The target is a stress responsive protein from Spirochaetales.

Target sequence: MISHNVFFELKNDSEEAVSKLISECHKYLKPIEGIIYFIAGSMHEEHDRDVNVRDYHVATHVTFRNQEAHDKYQIHPLHNEFAERNKDNWKSVRVFDWLPDYNC

Starting nanobody, numbered sequentially along the chain: QVQLQESGGGLVQPGGSLRLSCAASGDISKYLNLGWYRQSPGKQRELVATIWFYGYPYHVYSVKGRFTISRENAKNAWYLQMNSLKPEDTGVYYCHAVKSSREDSWGQGTQVTVSS

The two are predicted to dock like this:
């Protein structure tokens, strides 16, 4: 199992732009086969302690069954269309991949 | 569509190195994704490495730490540096370029053989 988390910092960070990107995640990314769990949403702005990372606007969390599912997702036509449609508003994209431990 | 041509394949001993090159006939600087795939004997074509327009390379686990993808937009080319080669790396290596959600191109392939 692989947890794939992406944090998008936007050039235009209006509420409309944030909501649009989240909608695009649901339309183009969520339907891709091999995803066990999918969530997309906005940064929680009221969490502003020093340890909170706040230089992003939209996050996605995707859990894959295995490495094969992750690799197919990376090259999927819908993933390409998502990137093509949205990349012009991305100031930065940061990816955090990690291995879930089922014993917790 | 751009035309893609692989080079740099060949026969190499285990532990050896090769550098594959993909030359494109046109400008690739704005392409979404550039990649390398391989097809081992008796298996289907599989992803090896890719590099997205927004930055950093991705390598599948089986080659991570041994292979490095890079791109050189000024030369319309990208590369796969293959170190610490193993017999299981044997196969035909293809370069791949994704211009848009509706347009991609494949090279014809170059043979890599790792044998003692």
């Amino acid at each position: 199992m692989i947890s794939h988390n992406v944090f998008f910092e936007l050039k235009n960070d209006s509420e409309e732009a944030v909501s649009k990107l989240i909608s695009e995640c649901h339309k183009y990314l969520k339907p891709i086969e091999g995803i066990i769990y999918f969530i997309a949403g906005s940064m929680h702005e009221e969490h502003d302690r020093d340890v909170n990372v706040r230089d992003y606007h939209v996050a996605t969390h995707v859990t894959f069954r295995n490495q094969e599912a992750h690799d197919k997702y990376q090259i999927h036509p819908l993933h390409n269309e998502f990137a093509e449609r949205n990349k012009d508003n991305w100031k930065s994209v940061r990816v955090f991949d990690w291995l879930p431990d089922y014993n917790c | 569509q751009v035309q893609l041509q692989e080079s740099g394949g060949g026969l190499v001993q285990p532990g050896g190195s090769l550098r594959l090159s993909c030359a494109a006939s046109g400008d690739i600087s704005k392409y979404l994704n550039l990649g390398w795939y391989r097809q081992s004997p008796g298996k289907q074509r599989e992803l090896v490495a890719t590099i997205w327009f927004y930055g950093y390379p991705y390598h599948v686990y089986s080659v991570k730490g041994r292979f490095t993808i890079s791109r050189e937009n000024a030369k319309n080319a990208w590369y796969l540096q293959m170190n610490s080669l193993k017999p299981e790396d044997t196969g035909v290596y293809y370069c791949h370029a994704v211009k848009s959600s509706r347009e991609d191109s494949w090279g014809q392939g170059t043979q890599v053989t790792v044998s003692s």

The structures and changes in binding described here were all predicted by computation, and none was measured.

## Candidate 1: S100G and S101A

Two neighboring serines in the binder's CDR3 were replaced through S100G and S101A. The starting nanobody could not be reliably placed on the target, so their contacts were unknown. Predicted affinity increased, and this candidate became the current lead.

Ala101 rested against the target's Asn80 and Glu81 and formed a backbone hydrogen bond to Glu84, which Gly100 grazed. Small side chains may have let the loop approach this helical surface, although neither substitution could be credited separately.

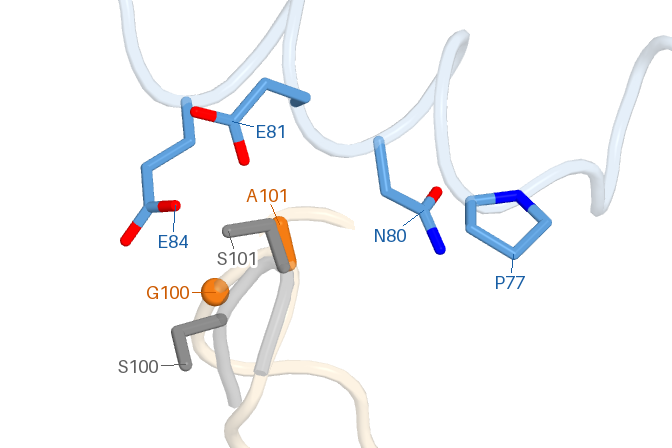
S100G and S101A near target Pro77, Asn80, Glu81 and Glu84, with old side chains in gray, new ones in orange and target residues in blue. The close-ups each come from a single predicted structure, whose polar contacts are dashed; only those that persist from model to model count as bonds in the text.

## Candidate 2: A101G

A101G removed the methyl group from the alanine contacting target Asn80, Glu81 and Glu84. Predicted affinity fell sharply, and the lead kept Ala101.

No dependable binding arrangement emerged. The methyl probably supplied useful packing, and a second consecutive glycine may have made the loop too flexible.

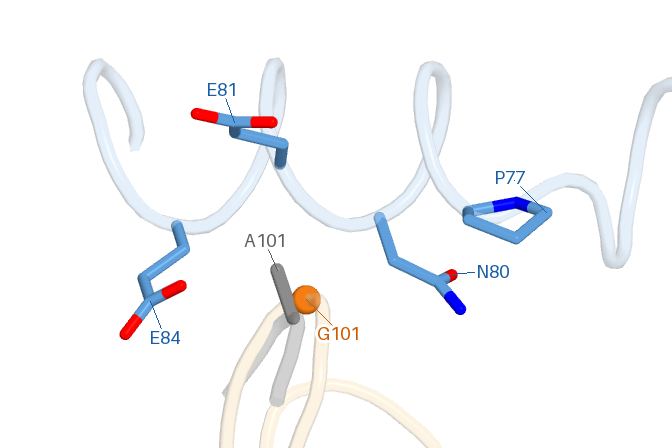
A101G beside target Pro77, Asn80, Glu81 and Glu84.

## Candidate 3: F53M

In CDR2, Phe53 lay against the target's Lys87 and Trp90. Replacing it through F53M caused a large decrease in predicted affinity, so phenylalanine stayed.

The complex could no longer be modelled with confidence. Methionine is also hydrophobic, but a flat, rigid ring probably fitted better against tryptophan and the hydrocarbon stem of lysine.

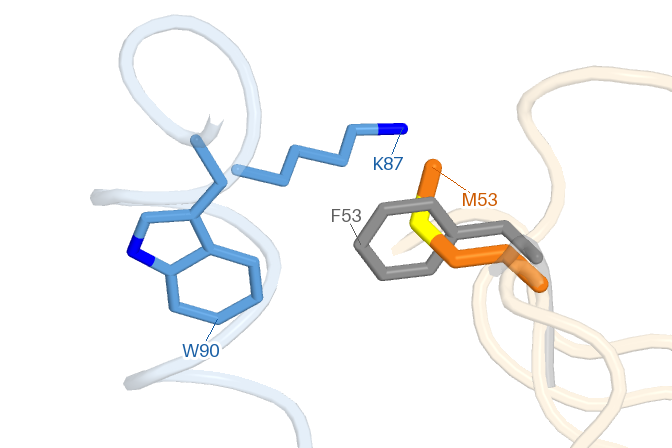
F53M with target Lys87 and Trp90.

## Candidate 4: G100R

G100R put a long, positive side chain where CDR3 only brushed target Glu84. Predicted affinity was essentially unchanged, and the current lead retained glycine.

Arg100 leaned on Glu84 and formed a salt bridge with it. The cost of ordering a flexible side chain and displacing water from both charges may have cancelled that attraction.

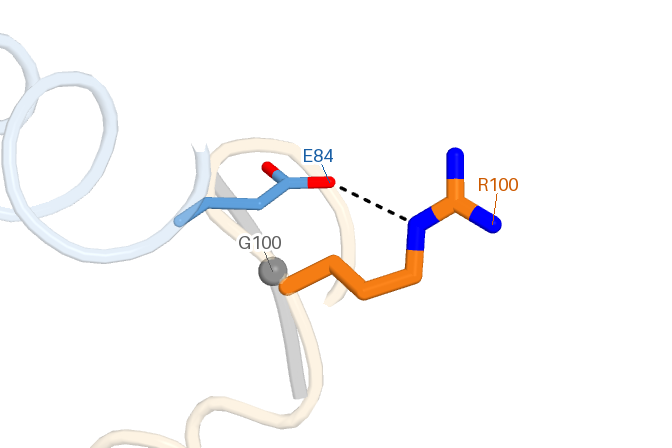
G100R next to target Glu84.

## Candidate 5: T50W

Thr50 of CDR2 made only glancing contact with target Ile75. With T50W, predicted affinity decreased, and the substitution was dropped.

The binder's position became uncertain. A light contact need not mean spare room, and the bulky indole may have crowded the interface or neighboring binder residues.

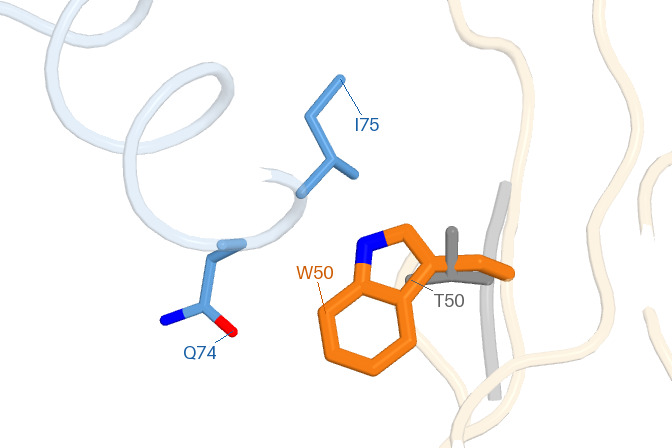
T50W near target Gln74 and Ile75.

## Candidate 6: W52R and K99L

This candidate combined W52R in CDR2 with K99L in CDR3. Trp52 had hydrogen-bonded to target Gln74 and rested on His79, whereas Lys99 had no persistent target contact. The pair lowered predicted affinity, and neither was kept.

No trustworthy model of the complex resulted. Losing the tryptophan's contacts was a plausible cause, but an effect of Leu99 on its loop could not be excluded.

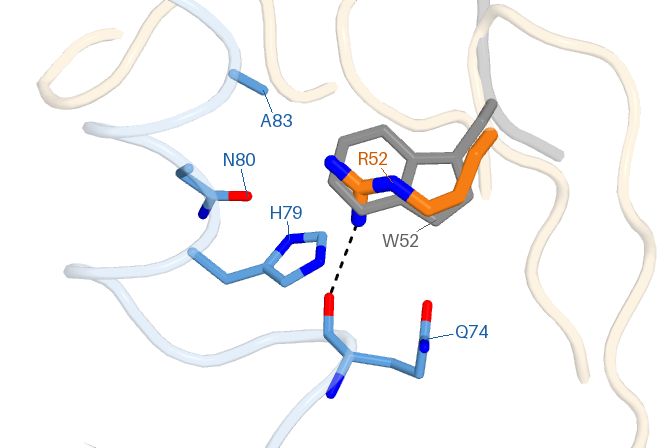
W52R among target Gln74, His79, Asn80 and Ala83.

## Candidate 7: Y58T

Y58T shortened a CDR2 residue that had hydrogen-bonded to target Gln67 and Asp71 and pressed against His70 and Asp71. Predicted affinity rose substantially, making this the current lead.

Thr58 gave up both hydrogen bonds but still touched His70 and Asp71. Meanwhile, the binder's Trp52 reached target Ala83, and its Tyr56 gained packing against His4 and a hydrogen bond to His70. The smaller residue probably allowed its neighbors to settle more closely.

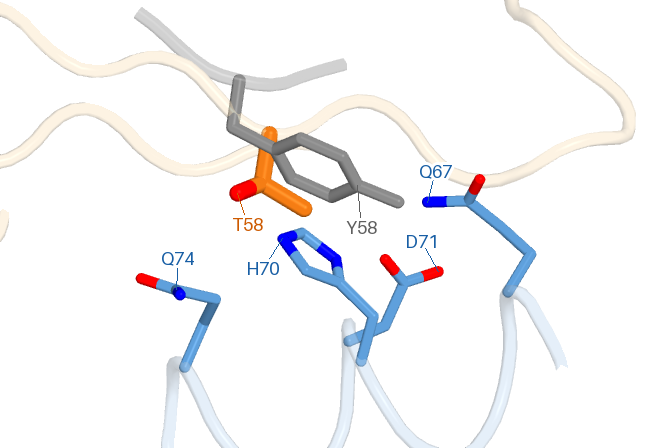
Y58T facing target Gln67, His70, Asp71 and Gln74.

## Candidate 8: G100P

G100P introduced proline at the CDR3 glycine that skimmed target Glu84. A steep decrease in predicted affinity followed, leaving the lead unchanged.

Pro100 still grazed Glu84, and the binder's Arg102 gained a salt bridge to Glu81. However, its Ala101 lost packing against target Asn80 and Glu81, and its Leu32 lost Ala83. Since arginine had been tolerated here, proline's constrained backbone was a likelier cause than its size.

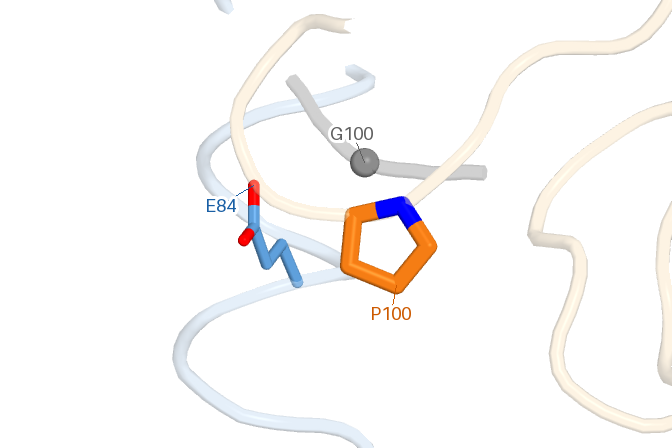
G100P alongside target Glu84.

## Candidate 9: N33R

Asn33 in CDR1 only just reached target Gln74 and Ile75. N33R increased predicted affinity and was carried forward in the current lead.

Arg33 lay along Ile75 and hydrogen-bonded to Asn80 and the backbone of Gln74. Its greater length apparently brought hydrogen-bond donors within reach of these partners, while its stem provided nonpolar contact.

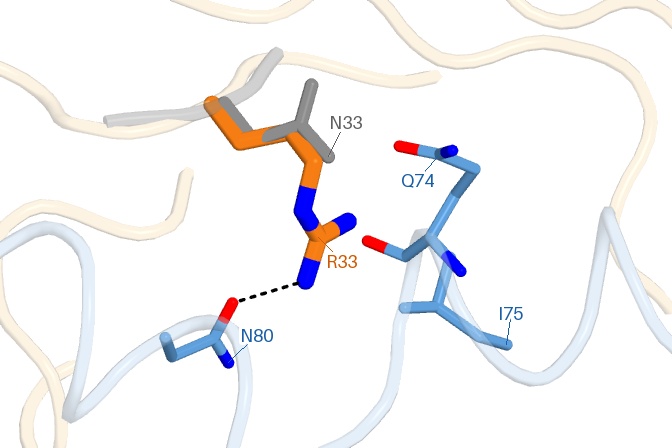
N33R with target Gln74, Ile75 and Asn80.

## Candidate 10: R33E

R33E reversed the charge of the residue that engaged target Gln74, Ile75 and Asn80. Predicted affinity dropped markedly, so Arg33 remained.

The binder had no reliable placement. Charged glutamate cannot donate a hydrogen bond to a backbone carbonyl, and it may also have been repelled by acidic residues on this face of the target.

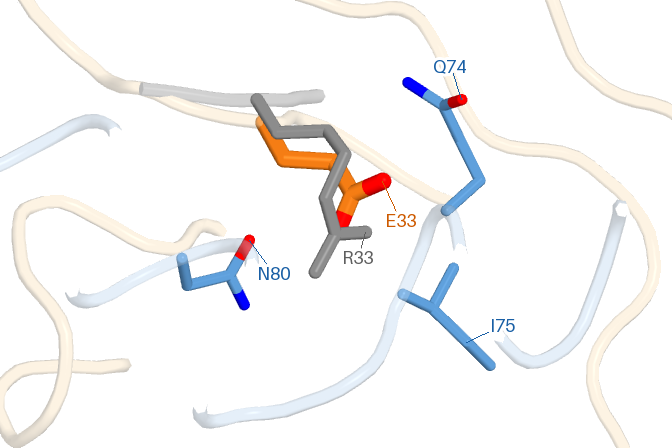
R33E near target Gln74, Ile75 and Asn80.

## Candidate 11: T58Y

T58Y restored the original tyrosine where threonine touched target His70 and Asp71, now with Arg33 present in the binder. The result was a large decrease in predicted affinity, and threonine was retained.

Tyr58 hydrogen-bonded to target Gln67, His70 and Asp71 and lay against His70, Asp71 and Gln74. Yet the binder's Tyr56 lost its packing against His70 and Gln74. The two rings seemed to compete for one surface, so enriching one residue's contacts came at the other's expense.

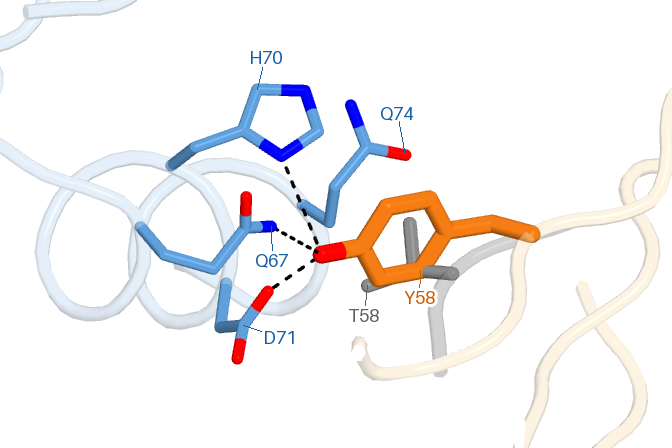
T58Y beside target Gln67, His70, Asp71 and Gln74.

## Candidate 12: W52H

Trp52 of CDR2 hydrogen-bonded to target Gln74 and covered His79 and Ala83. When W52H gave it a smaller ring, predicted affinity decreased, and the lead kept tryptophan.

His52 preserved the bond to Gln74 but lost the packing, while the binder's Lys30 gained a backbone hydrogen bond to target Lys87. Polar bonds apparently could not make up for the indole's broad surface.

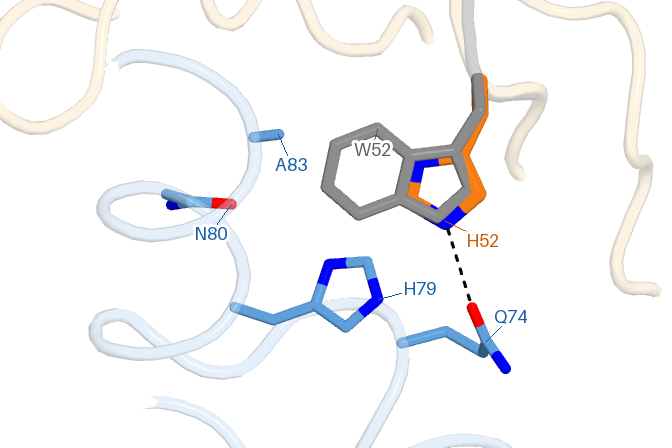
W52H among target Gln74, His79, Asn80 and Ala83.

## Candidate 13: W52Y

W52Y offered a different aromatic replacement for the tryptophan contacting target Gln74, His79 and Ala83. Predicted affinity decreased greatly, and Trp52 again stayed.

Tyr52 touched Gln74 and His79, hydrogen-bonding to the former's backbone and to the latter. It missed Ala83, however, and the binder's Thr58 came away from target His70 and Asp71. Accommodating the hydroxyl may have shifted CDR2, suggesting that ring shape mattered beyond aromatic character.

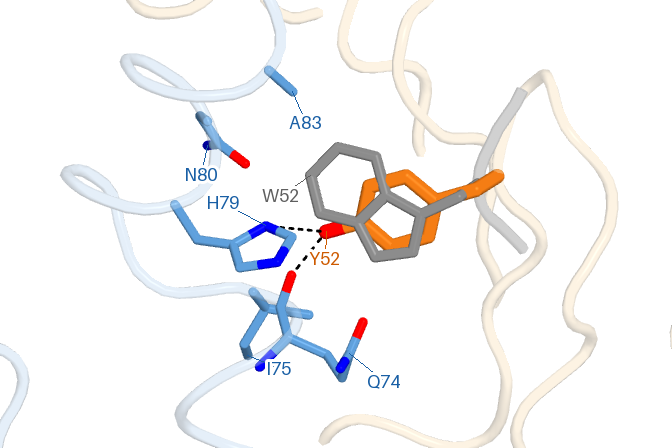
W52Y with target Gln74, Ile75, His79, Asn80 and Ala83.

## Candidate 14: Y56T

Y56T replaced a CDR2 tyrosine nestled among target His4, His70, Gln74, Val95 and Asp97, with hydrogen bonds to His70 and Asp97. Predicted affinity plunged, and the substitution was discarded.

Thr56 held no lasting target contact. The binder's Arg33 also lost its bond to the Gln74 backbone, and Thr58 lost His70 and Asp71. Tyrosine probably anchored the wider interface by spanning helix and strand residues, beyond threonine's reach.

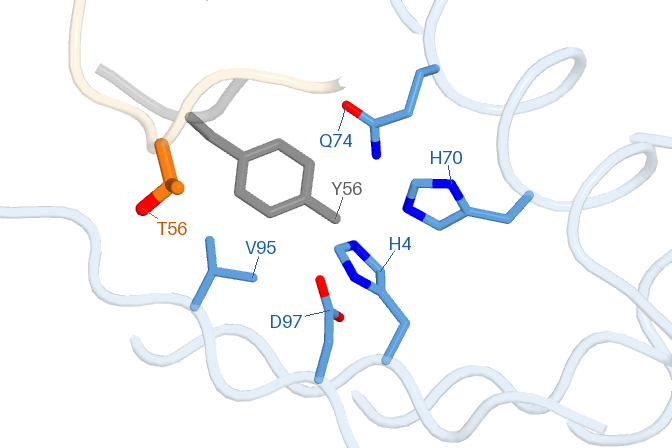
Y56T facing target His4, His70, Gln74, Val95 and Asp97.

## Candidate 15: R102V

Arg102 in CDR3 made slight contact with target Glu81. R102V left predicted affinity about the same and was not adopted.

Val102 had no consistent partner, and the binder's Ala101 lost packing against target Asn80 and Glu84. Arginine seemed dispensable, although the contacts did not explain why the neighboring losses cost so little.

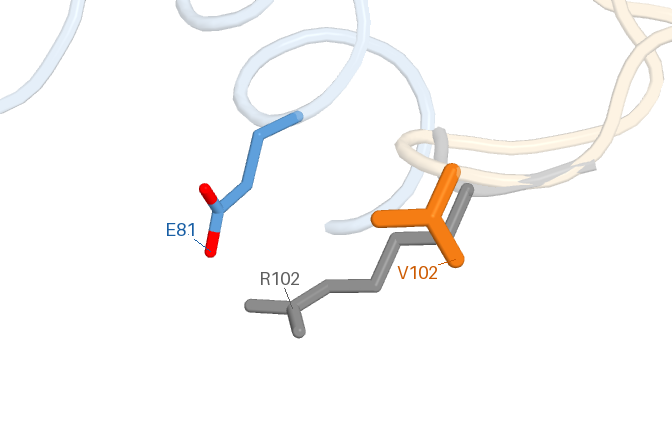
R102V near target Glu81.

## Candidate 16: L32A and Y56L

L32A trimmed a CDR1 leucine that lay against target Asn80, Ala83, Glu84 and Lys87. Alongside it, Y56L replaced the tyrosine contacting target His4, His70, Gln74, Val95 and Asp97. Together they reduced predicted affinity severely, and the current lead stood.

The binding geometry could not be established. Alanine offers less packing surface, and leucine cannot reproduce tyrosine's hydrogen bonds, so either or both could have been responsible.

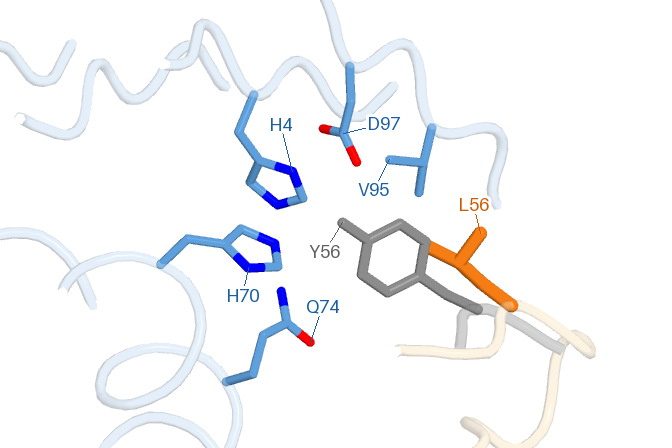
Y56L among target His4, His70, Gln74, Val95 and Asp97.

## What the target wants from a binder

The best design overall was candidate 9, carrying N33R, Y58T, S100G and S101A. It had a confidently modelled interface and far higher predicted affinity than the starting nanobody.

Final sequence: QVQLQESGGGLVQPGGSLRLSCAASGDISKYLRLGWYRQSPGKQRELVATIWFYGYPTHVYSVKGRFTISRENAKNAWYLQMNSLKPEDTGVYYCHAVKGAREDSWGQGTQVTVSS

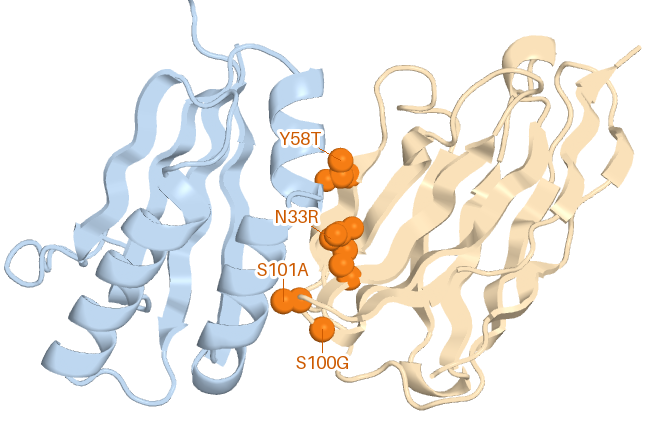
The final complex, with the target in pale blue, the binder in pale orange and side chains that differ from the start as orange spheres.

The predictions favored an aromatic core in the binder's CDR2: Tyr56 reaching target His4, His70, Gln74, Val95 and Asp97, Trp52 bonding to Gln74 and covering His79 and Ala83, and Phe53 against Lys87 and Trp90. Around this core, they favored a long hydrogen-bond donor, Arg33, for target Gln74 and Asn80, a compact Thr58 at His70 and Asp71, and a small Ala101 at Asn80, Glu81 and Glu84. The binder's Leu32 along the target helix, Tyr54 on Val93 and framework Leu47 on Ile75 completed the interface, though none was tested alone.

The predictions disfavored replacing the binder's aromatics at 52, 53 and 56, adding bulk at 50 or 58, and placing glutamate at 33, proline at 100 or glycine at 101. Additional hydrogen bonds or salt bridges did not by themselves raise predicted affinity, and candidates that gained them while disturbing neighboring packing generally fared worse.